Student: A glutamate juts from a helix of our target, a GNAT family acetyltransferase from Methanobrevibacter, and pairs with an arginine of the starting nanobody.

The target is: METILTNEKDERFIELSNELNNEYYSNIGEDSLKYLDYNTLEDPHVVLLVLNWGNPIACASYRIFDEQSVEIRRVYVKKRYRNKKIAYKLVKALEKLAMENNFKYSIIETGSENMAAINLYKKLGYEKIDNFGFFKDDDACICMRKEFKTLIF

The nanobody is: QVQLQESGGGLVQPGGSLRLSCAASGDFNDFSTVGWYRQAPGHQRELVAVKRAFGPPEYTESVKGRFTISRDNARKMVYLQMNSLKPEDTAVYYCNARVAVFKGLEVEPEDYWGQGTQVTVSS

Here is the predicted structure of the unmutated complex.
Amino acid sequence: METILTNEKDERFIELSNELNNEYYSNIGEDSLKYLDYNTLEDPHVVLLVLNWGNPIACASYRIFDEQSVEIRRVYVKKRYRNKKIAYKLVKALEKLAMENNFKYSIIETGSENMAAINLYKKLGYEKIDNFGFFKDDDACICMRKEFKTLIF
Amino acid sequence: QVQLQESGGGLVQPGGSLRLSCAASGDFNDFSTVGWYRQAPGHQRELVAVKRAFGPPEYTESVKGRFTISRDNARKMVYLQMNSLKPEDTAVYYCNARVAVFKGLEVEPEDYWGQGTQVTVSS
Repeated sequence: METILTNEKDERFIELSNELNNEYYSNIGEDSLKYLDYNTLEDPHVVLLVLNWGNPIACASYRIFDEQSVEIRRVYVKKRYRNKKIAYKLVKALEKLAMENNFKYSIIETGSENMAAINLYKKLGYEKIDNFGFFKDDDACICMRKEFKTLIF
Repeated sequence: QVQLQESGGGLVQPGGSLRLSCAASGDFNDFSTVGWYRQAPGHQRELVAVKRAFGPPEYTESVKGRFTISRDNARKMVYLQMNSLKPEDTAVYYCNARVAVFKGLEVEPEDYWGQGTQVTVSS
């Protein structure tokens, strides 16, 4: 199992991202369609891909949210590889990379009914915050944030 | 595993310009953070410029407005454009890179340094 660092233009990442979109559509139907513009990959992203024998099986990414924060996005693990802490470890790796780039916070958005994602981010130390930006006043979404600890010497 | 090699140093008159290059080789995906440091004889190595993946570059005060750091991740290159050079800029210049190294799903950032290139600004 191999992890590689890539970007939003990697076709393997785009394919996994489309699989994630299809899974959302299967779960919540047409309600997922209103988020398509938000879920585009036009901005620069720091992307992690997991390859098993050269085959993409998981991804996770972040983009800049603001001067101090990244937004974790497109966390996806193929069904047969789930329950192996892959998503947890990928998000932890992204957090390390964000701290190396001097970011202080990590932010996520997920569906209010997506208990698997909510529990994952709680386990990673994220806390619920008020919705913001596109998600302001959207009761179907929950926003969560983690503050990184920074050592000053 | 990762090796950095600087080039582009030399002797220049005050007010002149030089462009330093740093070529990276070895097995890695991309740089996390890149930088240039310098060391004059009898002095400690000091930061000149640093560029992270996102955000503006940072410069030590004495070079602001005169030096520009840039990076080309596809070619694994780091650059330092030095303009309006002064005798105080005389030093050995070192390229520094922090790279992400993965062991399975774990990431360990690692620092690498070049051997340095001499910049001499005649008084």

How do they meet?

Tutor: All structures and binding effects here are computed, not measured. Numbering runs sequentially along each chain, without an antibody scheme. Your pair is target Glu100 and binder Arg98, in CDR3. That loop also covers target Thr3, Leu48, Val50 and the helix from Ile86 onward. CDR2 lies around target Asn101, and CDR1 reaches target Leu5.

Student: Is the variant with binder Phe31 to His a stronger binder?

Tutor: Yes, it is predicted to be far stronger. In CDR1, Phe31 has no steady contact, whereas His31 rests against target Leu5 and Val46. That foothold probably outweighs the packing lost at target Tyr62 and Glu100. This becomes the baseline, the design that swaps build on and are compared with.

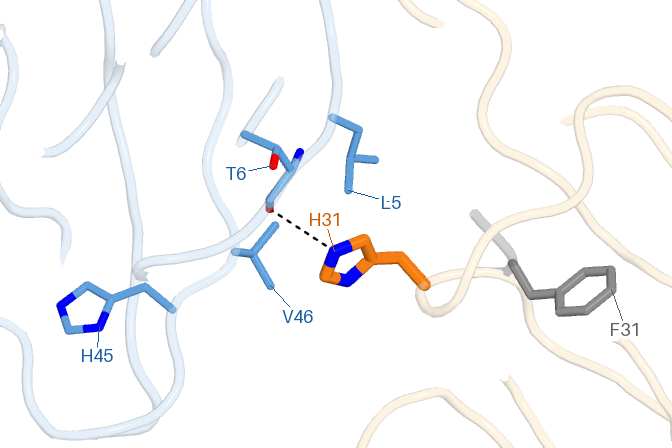
Phe31 to His near target Leu5 and Val46, with the old side chain gray, the new one orange and target residues blue. In every panel, a dashed line is a polar contact in that particular model; a bond that most other predictions lack is treated as absent in the text.

Student: Is binding impaired by Val107 to Leu?

Tutor: No, predicted binding is preserved. In CDR3, valine touches target Ala93 and Lys96, with a backbone hydrogen bond to the latter. Leucine drops that bond and touches Lys96 and Leu97. New contacts elsewhere, including a salt bridge from binder Glu106 to target Lys89, may compensate. The baseline stays.

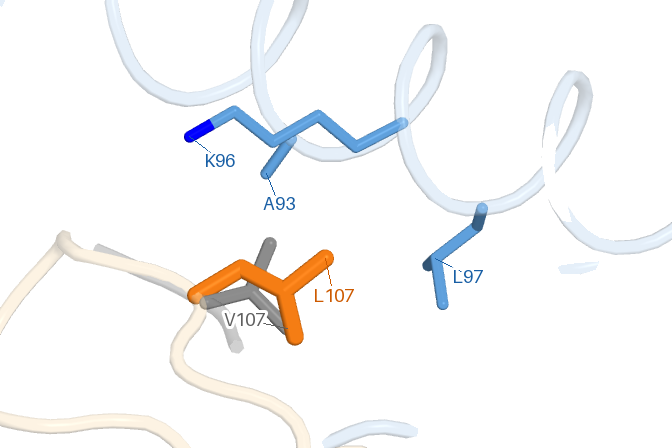
Val107 to Leu beside target Ala93, Lys96 and Leu97.

Student: Does Phe102 to Lys make the binder stick better?

Tutor: No, it makes predicted binding far worse. This CDR3 ring lies against target Thr3 and Leu48, where a charge is presumably unwelcome. The variant cannot be placed reliably on the target, so its contacts are unknown. Phenylalanine stays.

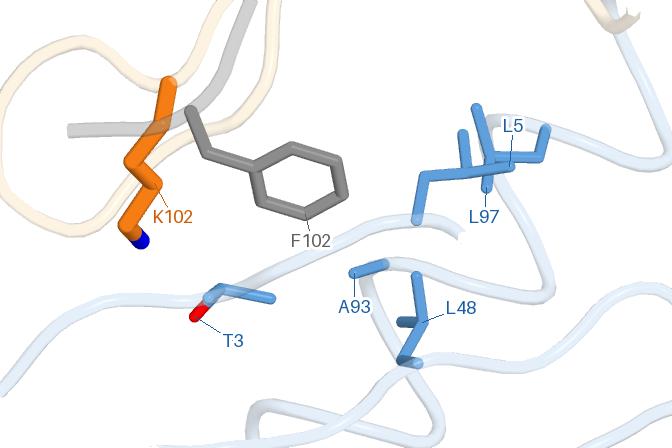
Phe102 to Lys, laid onto the earlier design's pose, near target Thr3 and Leu48.

Student: Are Arg52 to Gln and Gly104 to Pro together likely to hurt?

Tutor: Yes, they are expected to hurt. In CDR2, Arg52 leans on target Asn101 and Asn102; glutamine still touches Asn101 and hydrogen-bonds to Asn102 and the Glu100 backbone. In CDR3, proline retains glycine's backbone bond to target Thr3 and adds contact with Met1. These contacts don't explain the loss, and neither swap is isolated or kept.

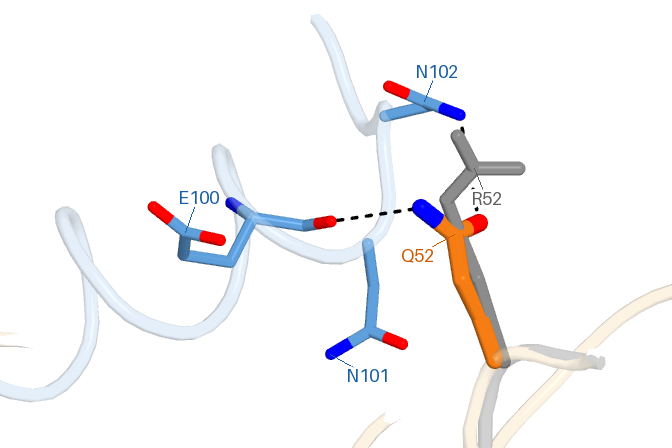
Arg52 to Gln beside target Glu100, Asn101 and Asn102.

Student: Is the Leu105 to Ile variant a stronger binder?

Tutor: No, it is predicted to bind about as well. This CDR3 leucine nestles among target Val50, Ile86 and Lys89. Isoleucine keeps those partners and adds Leu90, so a similar greasy chain seems to do the same job. Leucine remains.

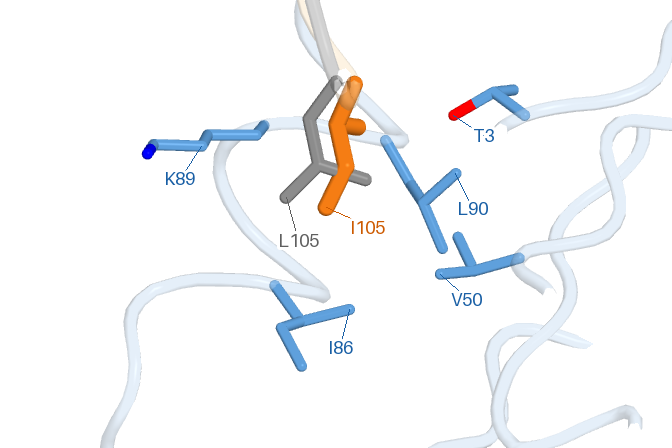
Leu105 to Ile among target Val50, Ile86, Lys89 and Leu90.

Student: Is binding impaired by Ala53 to Lys?

Tutor: Not at all; predicted binding is enhanced. This CDR2 position keeps its backbone hydrogen bond to target Asn101, and the longer chain reaches Val46. Binder Phe54 also regains target Tyr62. Lysine's hydrocarbon stem may supply packing that alanine cannot. Lys53 joins the baseline.

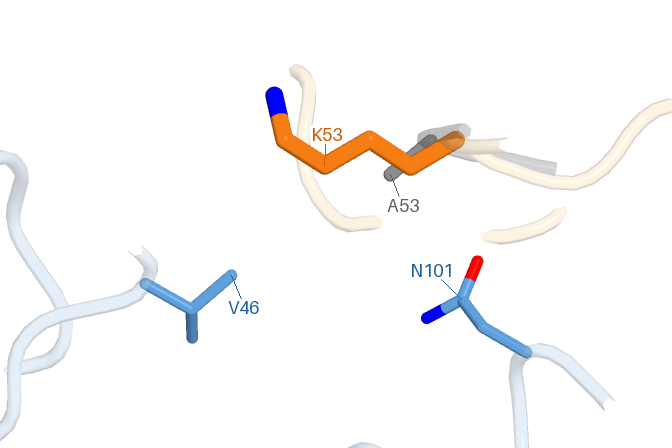
Ala53 to Lys near target Val46 and Asn101.

Student: Do Phe102 to Met and Leu105 to Ile make it stick better?

Tutor: No, they make computed binding worse. Methionine still meets target Thr3 and Leu48, while position 105 keeps Lys89 and trades Val50 and Ile86 for Leu90. Isoleucine alone is neutral on the earlier baseline, which casts suspicion on losing the ring, although isoleucine also sits differently here. Neither is kept.

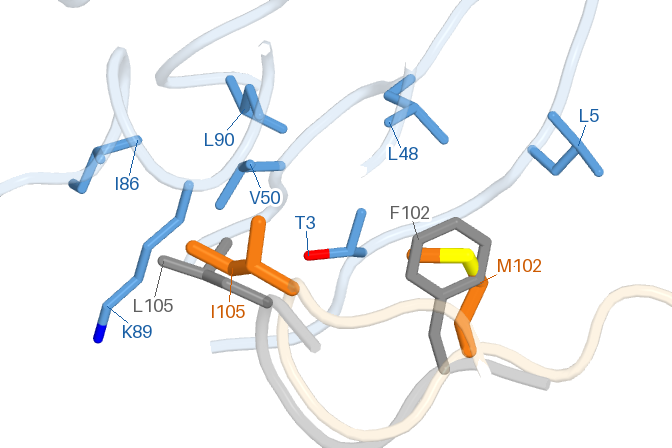
Phe102 to Met and Leu105 to Ile near target Thr3, Leu48, Val50 and Lys89.

Student: Is His31 to Trp likely to hurt the interaction?

Tutor: No, the modelled interaction stays about the same. Tryptophan keeps target Leu5 and Val46 and spreads onto Thr6 and Asn7. There seems to be room for a larger ring but no reward, so His31 stays.

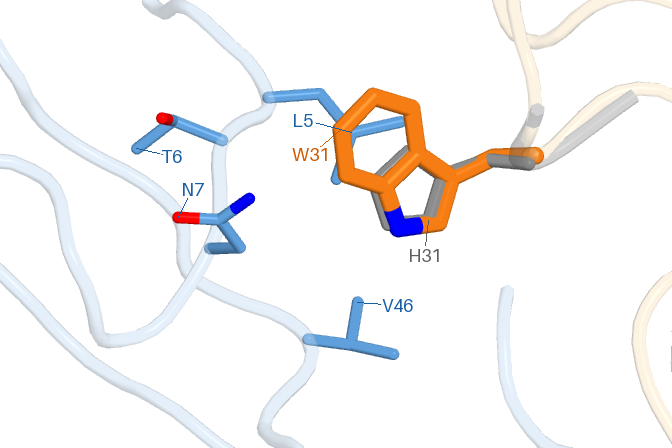
His31 to Trp beside target Leu5, Thr6, Asn7 and Val46.

Student: Is the Glu108 to Asp variant stronger?

Tutor: No, it is expected to bind about as well. Glu108, in CDR3, forms a salt bridge with target Lys96, which the shorter aspartate hardly reaches. That bridge apparently contributes little. The baseline is unchanged.

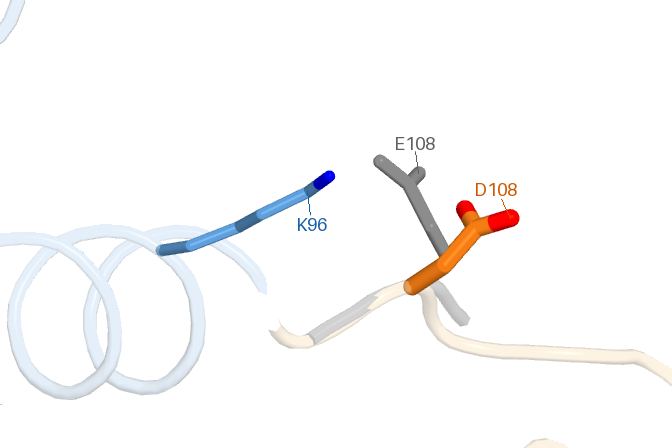
Glu108 to Asp near target Lys96.

Student: Is binding impaired by Ala100 to Pro with Val107 to Leu?

Tutor: No, it is predicted to be enhanced. The binder's Ala100, in CDR3, only grazes target Leu5 and Leu97; proline settles against Leu5. Leu107 again trades target Ala93 and the Lys96 hydrogen bond for Leu97. Binder Thr33, Phe102 and Glu106 gain target Glu100, Ala93 and Lys89 respectively, while binder Glu108 and Pro109 lose contacts. Leu107 alone is neutral on an earlier baseline, so proline may help by stiffening the loop, or the two may cooperate. Both enter the baseline.

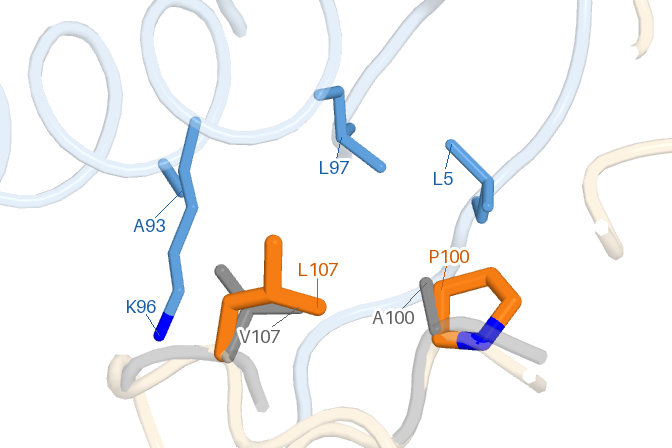
Ala100 to Pro and Val107 to Leu near target Leu5, Ala93, Lys96 and Leu97.

Student: Does Arg52 to Asn make the binder stick better?

Tutor: No, predicted binding gets worse. In this baseline, arginine bonds to the target's Glu100 backbone and touches Asn101 and Asn102. Asparagine loses Asn102, and binder Thr33 loses its hydrogen bond to target Glu100. Reach probably matters, and Arg52 stays.

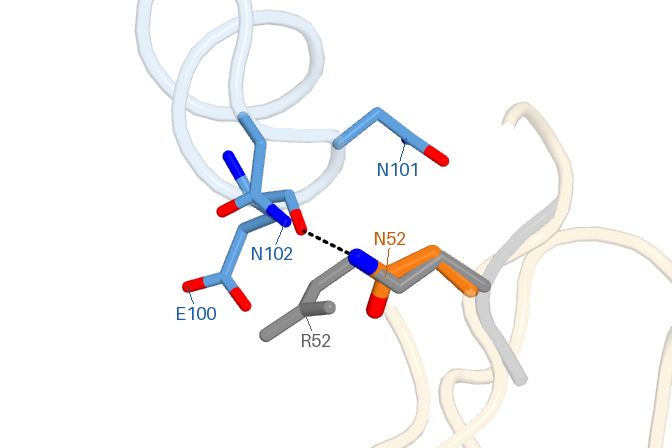
Arg52 to Asn beside target Glu100, Asn101 and Asn102.

Student: Are His31 to Tyr and Pro100 to Arg likely to hurt?

Tutor: Yes, they are predicted to hurt badly. Tyrosine keeps histidine's partners and adds a bond to the target's Thr6 backbone. Arginine leaves target Leu5 for Leu97 and a salt bridge with Glu100, while binder Arg98 loses its own bridge there. The arginines may compete, though the swaps' effects can't be separated. Both are dropped.

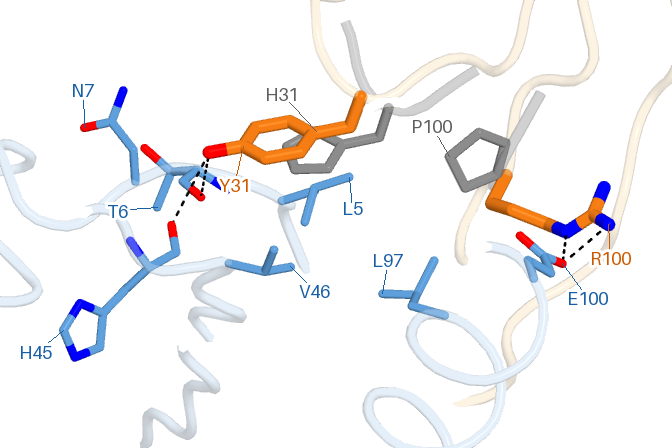
His31 to Tyr and Pro100 to Arg near target Leu5, Thr6, Val46, Leu97 and Glu100.

Student: Is the variant with Pro100 to Lys and Gly104 to Glu stronger?

Tutor: No, it is a weaker binder by prediction. Lysine keeps target Leu5, adds Leu97 and pairs with Glu100, and position 104 retains its backbone bond to Thr3. However, binder Thr33 and Glu106 lose their polar links. Replacing proline and glycine may disturb the loop's shape, with either swap responsible. The baseline stands.

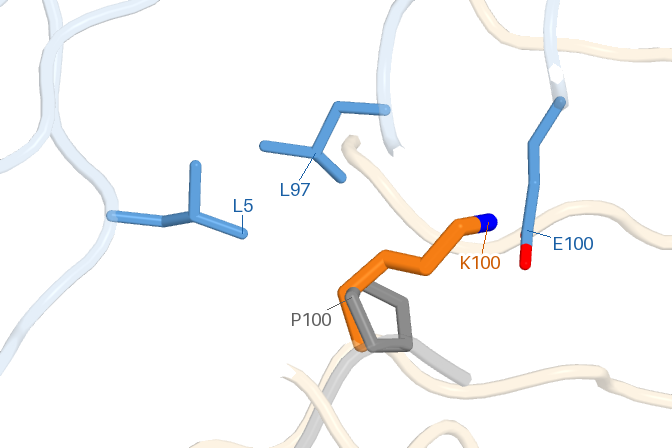
Pro100 to Lys beside target Leu5, Leu97 and Glu100.

Student: Is binding impaired by Glu106 to Gln?

Tutor: No, computed binding is preserved. Removing this CDR3 charge reduces the salt bridge with target Lys89 to a glancing contact. Such bridges often add little when water competes for the charges, which may apply here. Glu106 remains.

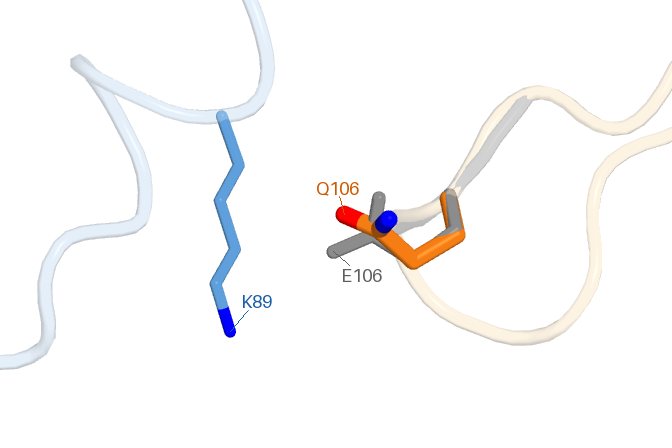
Glu106 to Gln near target Lys89.

Student: Do Phe54 to Gln and Leu107 to Tyr make it stick better?

Tutor: No, they make modelled binding worse. Phe54, in CDR2, sits among target Val46, Tyr62, Ile64, Asn101 and Phe103. Glutamine loses Val46 and hydrogen-bonds to Tyr62. Binder Tyr107 adds target Ala93 and bonds to Glu100, which binder Thr33 releases. An amide probably suits that largely greasy hollow less than a ring does, but the tyrosine may share the blame. Neither is kept.

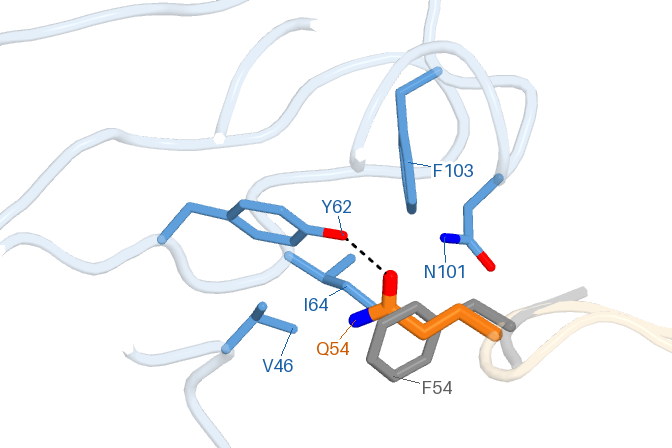
Phe54 to Gln among target Val46, Tyr62, Ile64, Asn101 and Phe103.

Student: Is Pro100 to Trp likely to hurt?

Tutor: No, the interaction is expected to stay about the same. Tryptophan gives up target Leu5 and lies along Lys96, Leu97 and Glu100. Proline is therefore replaceable, perhaps because broad packing offsets lost rigidity. The baseline keeps it.

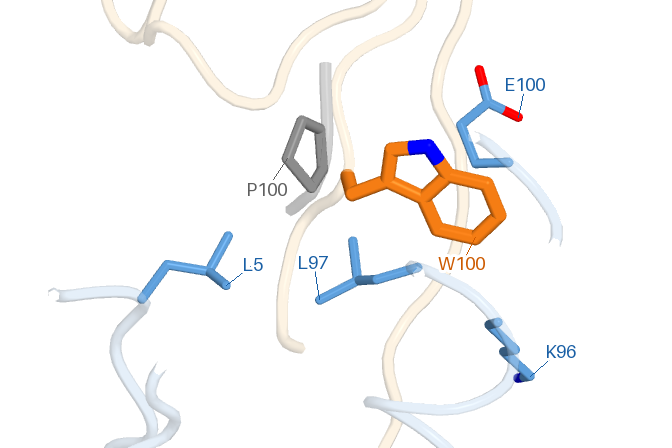
Pro100 to Trp near target Leu5, Lys96, Leu97 and Glu100.

Student: Is the Leu105 to Glu variant a stronger binder?

Tutor: No, it is predicted to be far weaker. Glutamate forms a salt bridge with target Lys89 but abandons Val50 and Ile86, and binder Glu106 and Thr33 lose their polar links. A charge pair seems a poor substitute for hydrophobic packing here. Leucine stays.

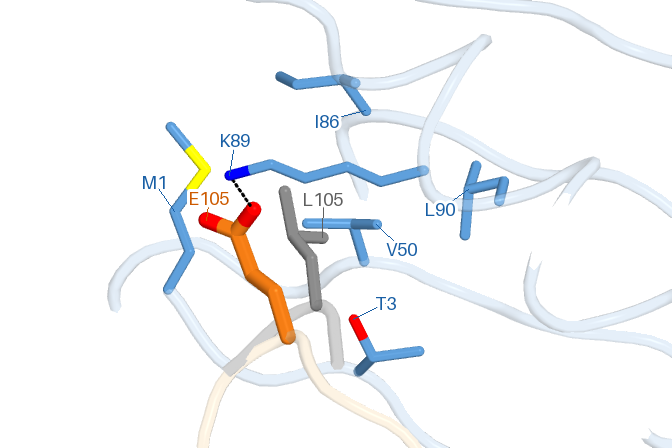
Leu105 to Glu beside target Val50, Ile86 and Lys89.

Student: Is binding impaired by Leu105 to Lys?

Tutor: Yes, predicted binding is severely impaired. Leucine's packing disappears, the new positive charge sits near target Lys89, and binder Thr33, Gly104 and Glu106 lose their bonds to the target. Since either charge is costly while isoleucine alone is tolerated, lost hydrophobic contact is a likelier explanation than repulsion alone. The swap is dropped.

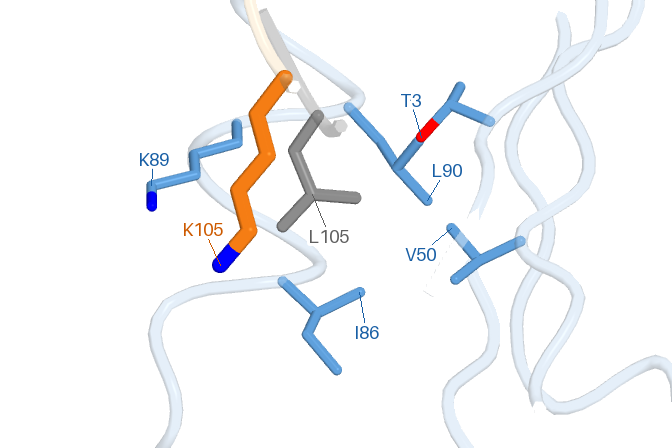
Leu105 to Lys beside target Thr3, Val50, Ile86 and Lys89.

Student: Which design comes out best overall?

Tutor: The one carrying Phe31 to His, Ala53 to Lys, Ala100 to Pro and Val107 to Leu. It is predicted to bind far better than the start, with a confidently modelled interface.

Its sequence is: QVQLQESGGGLVQPGGSLRLSCAASGDFNDHSTVGWYRQAPGHQRELVAVKRKFGPPEYTESVKGRFTISRDNARKMVYLQMNSLKPEDTAVYYCNARVPVFKGLELEPEDYWGQGTQVTVSS

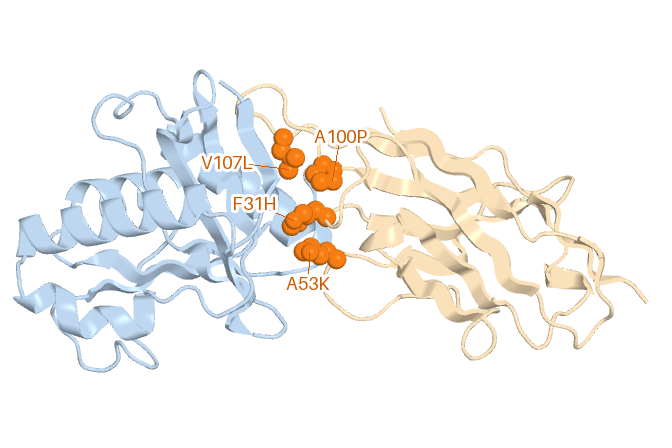
The whole final complex, with the target pale blue, the binder pale orange and side chains that differ from the start as orange spheres.

Student: What does this target want from a binder?

Tutor: The predictions favor hydrophobic anchors in CDR3: an aliphatic chain at 105 against target Val50 and Ile86, and phenylalanine at 102 against target Thr3, Leu48 and Ala93. Binder Pro100 and Leu107 are favored as a pair, with tryptophan tolerated at 100. In CDR1, histidine or tryptophan at 31 covers target Leu5 and Val46.

In CDR2, they favor arginine's reach at 52, lysine at 53 and probably an aromatic ring at 54, around target Asn101. Lys53 keeps only its backbone bond in the final model, so the source of its benefit is uncertain.

Above all, they disfavor either charge at binder position 105 and lysine at 102. Variants with a positive residue at binder position 100 also fare worse, though each carries another swap. Salt bridges to target Lys89 and Lys96 each appear dispensable, so avoid giving up hydrophobic packing to gain one.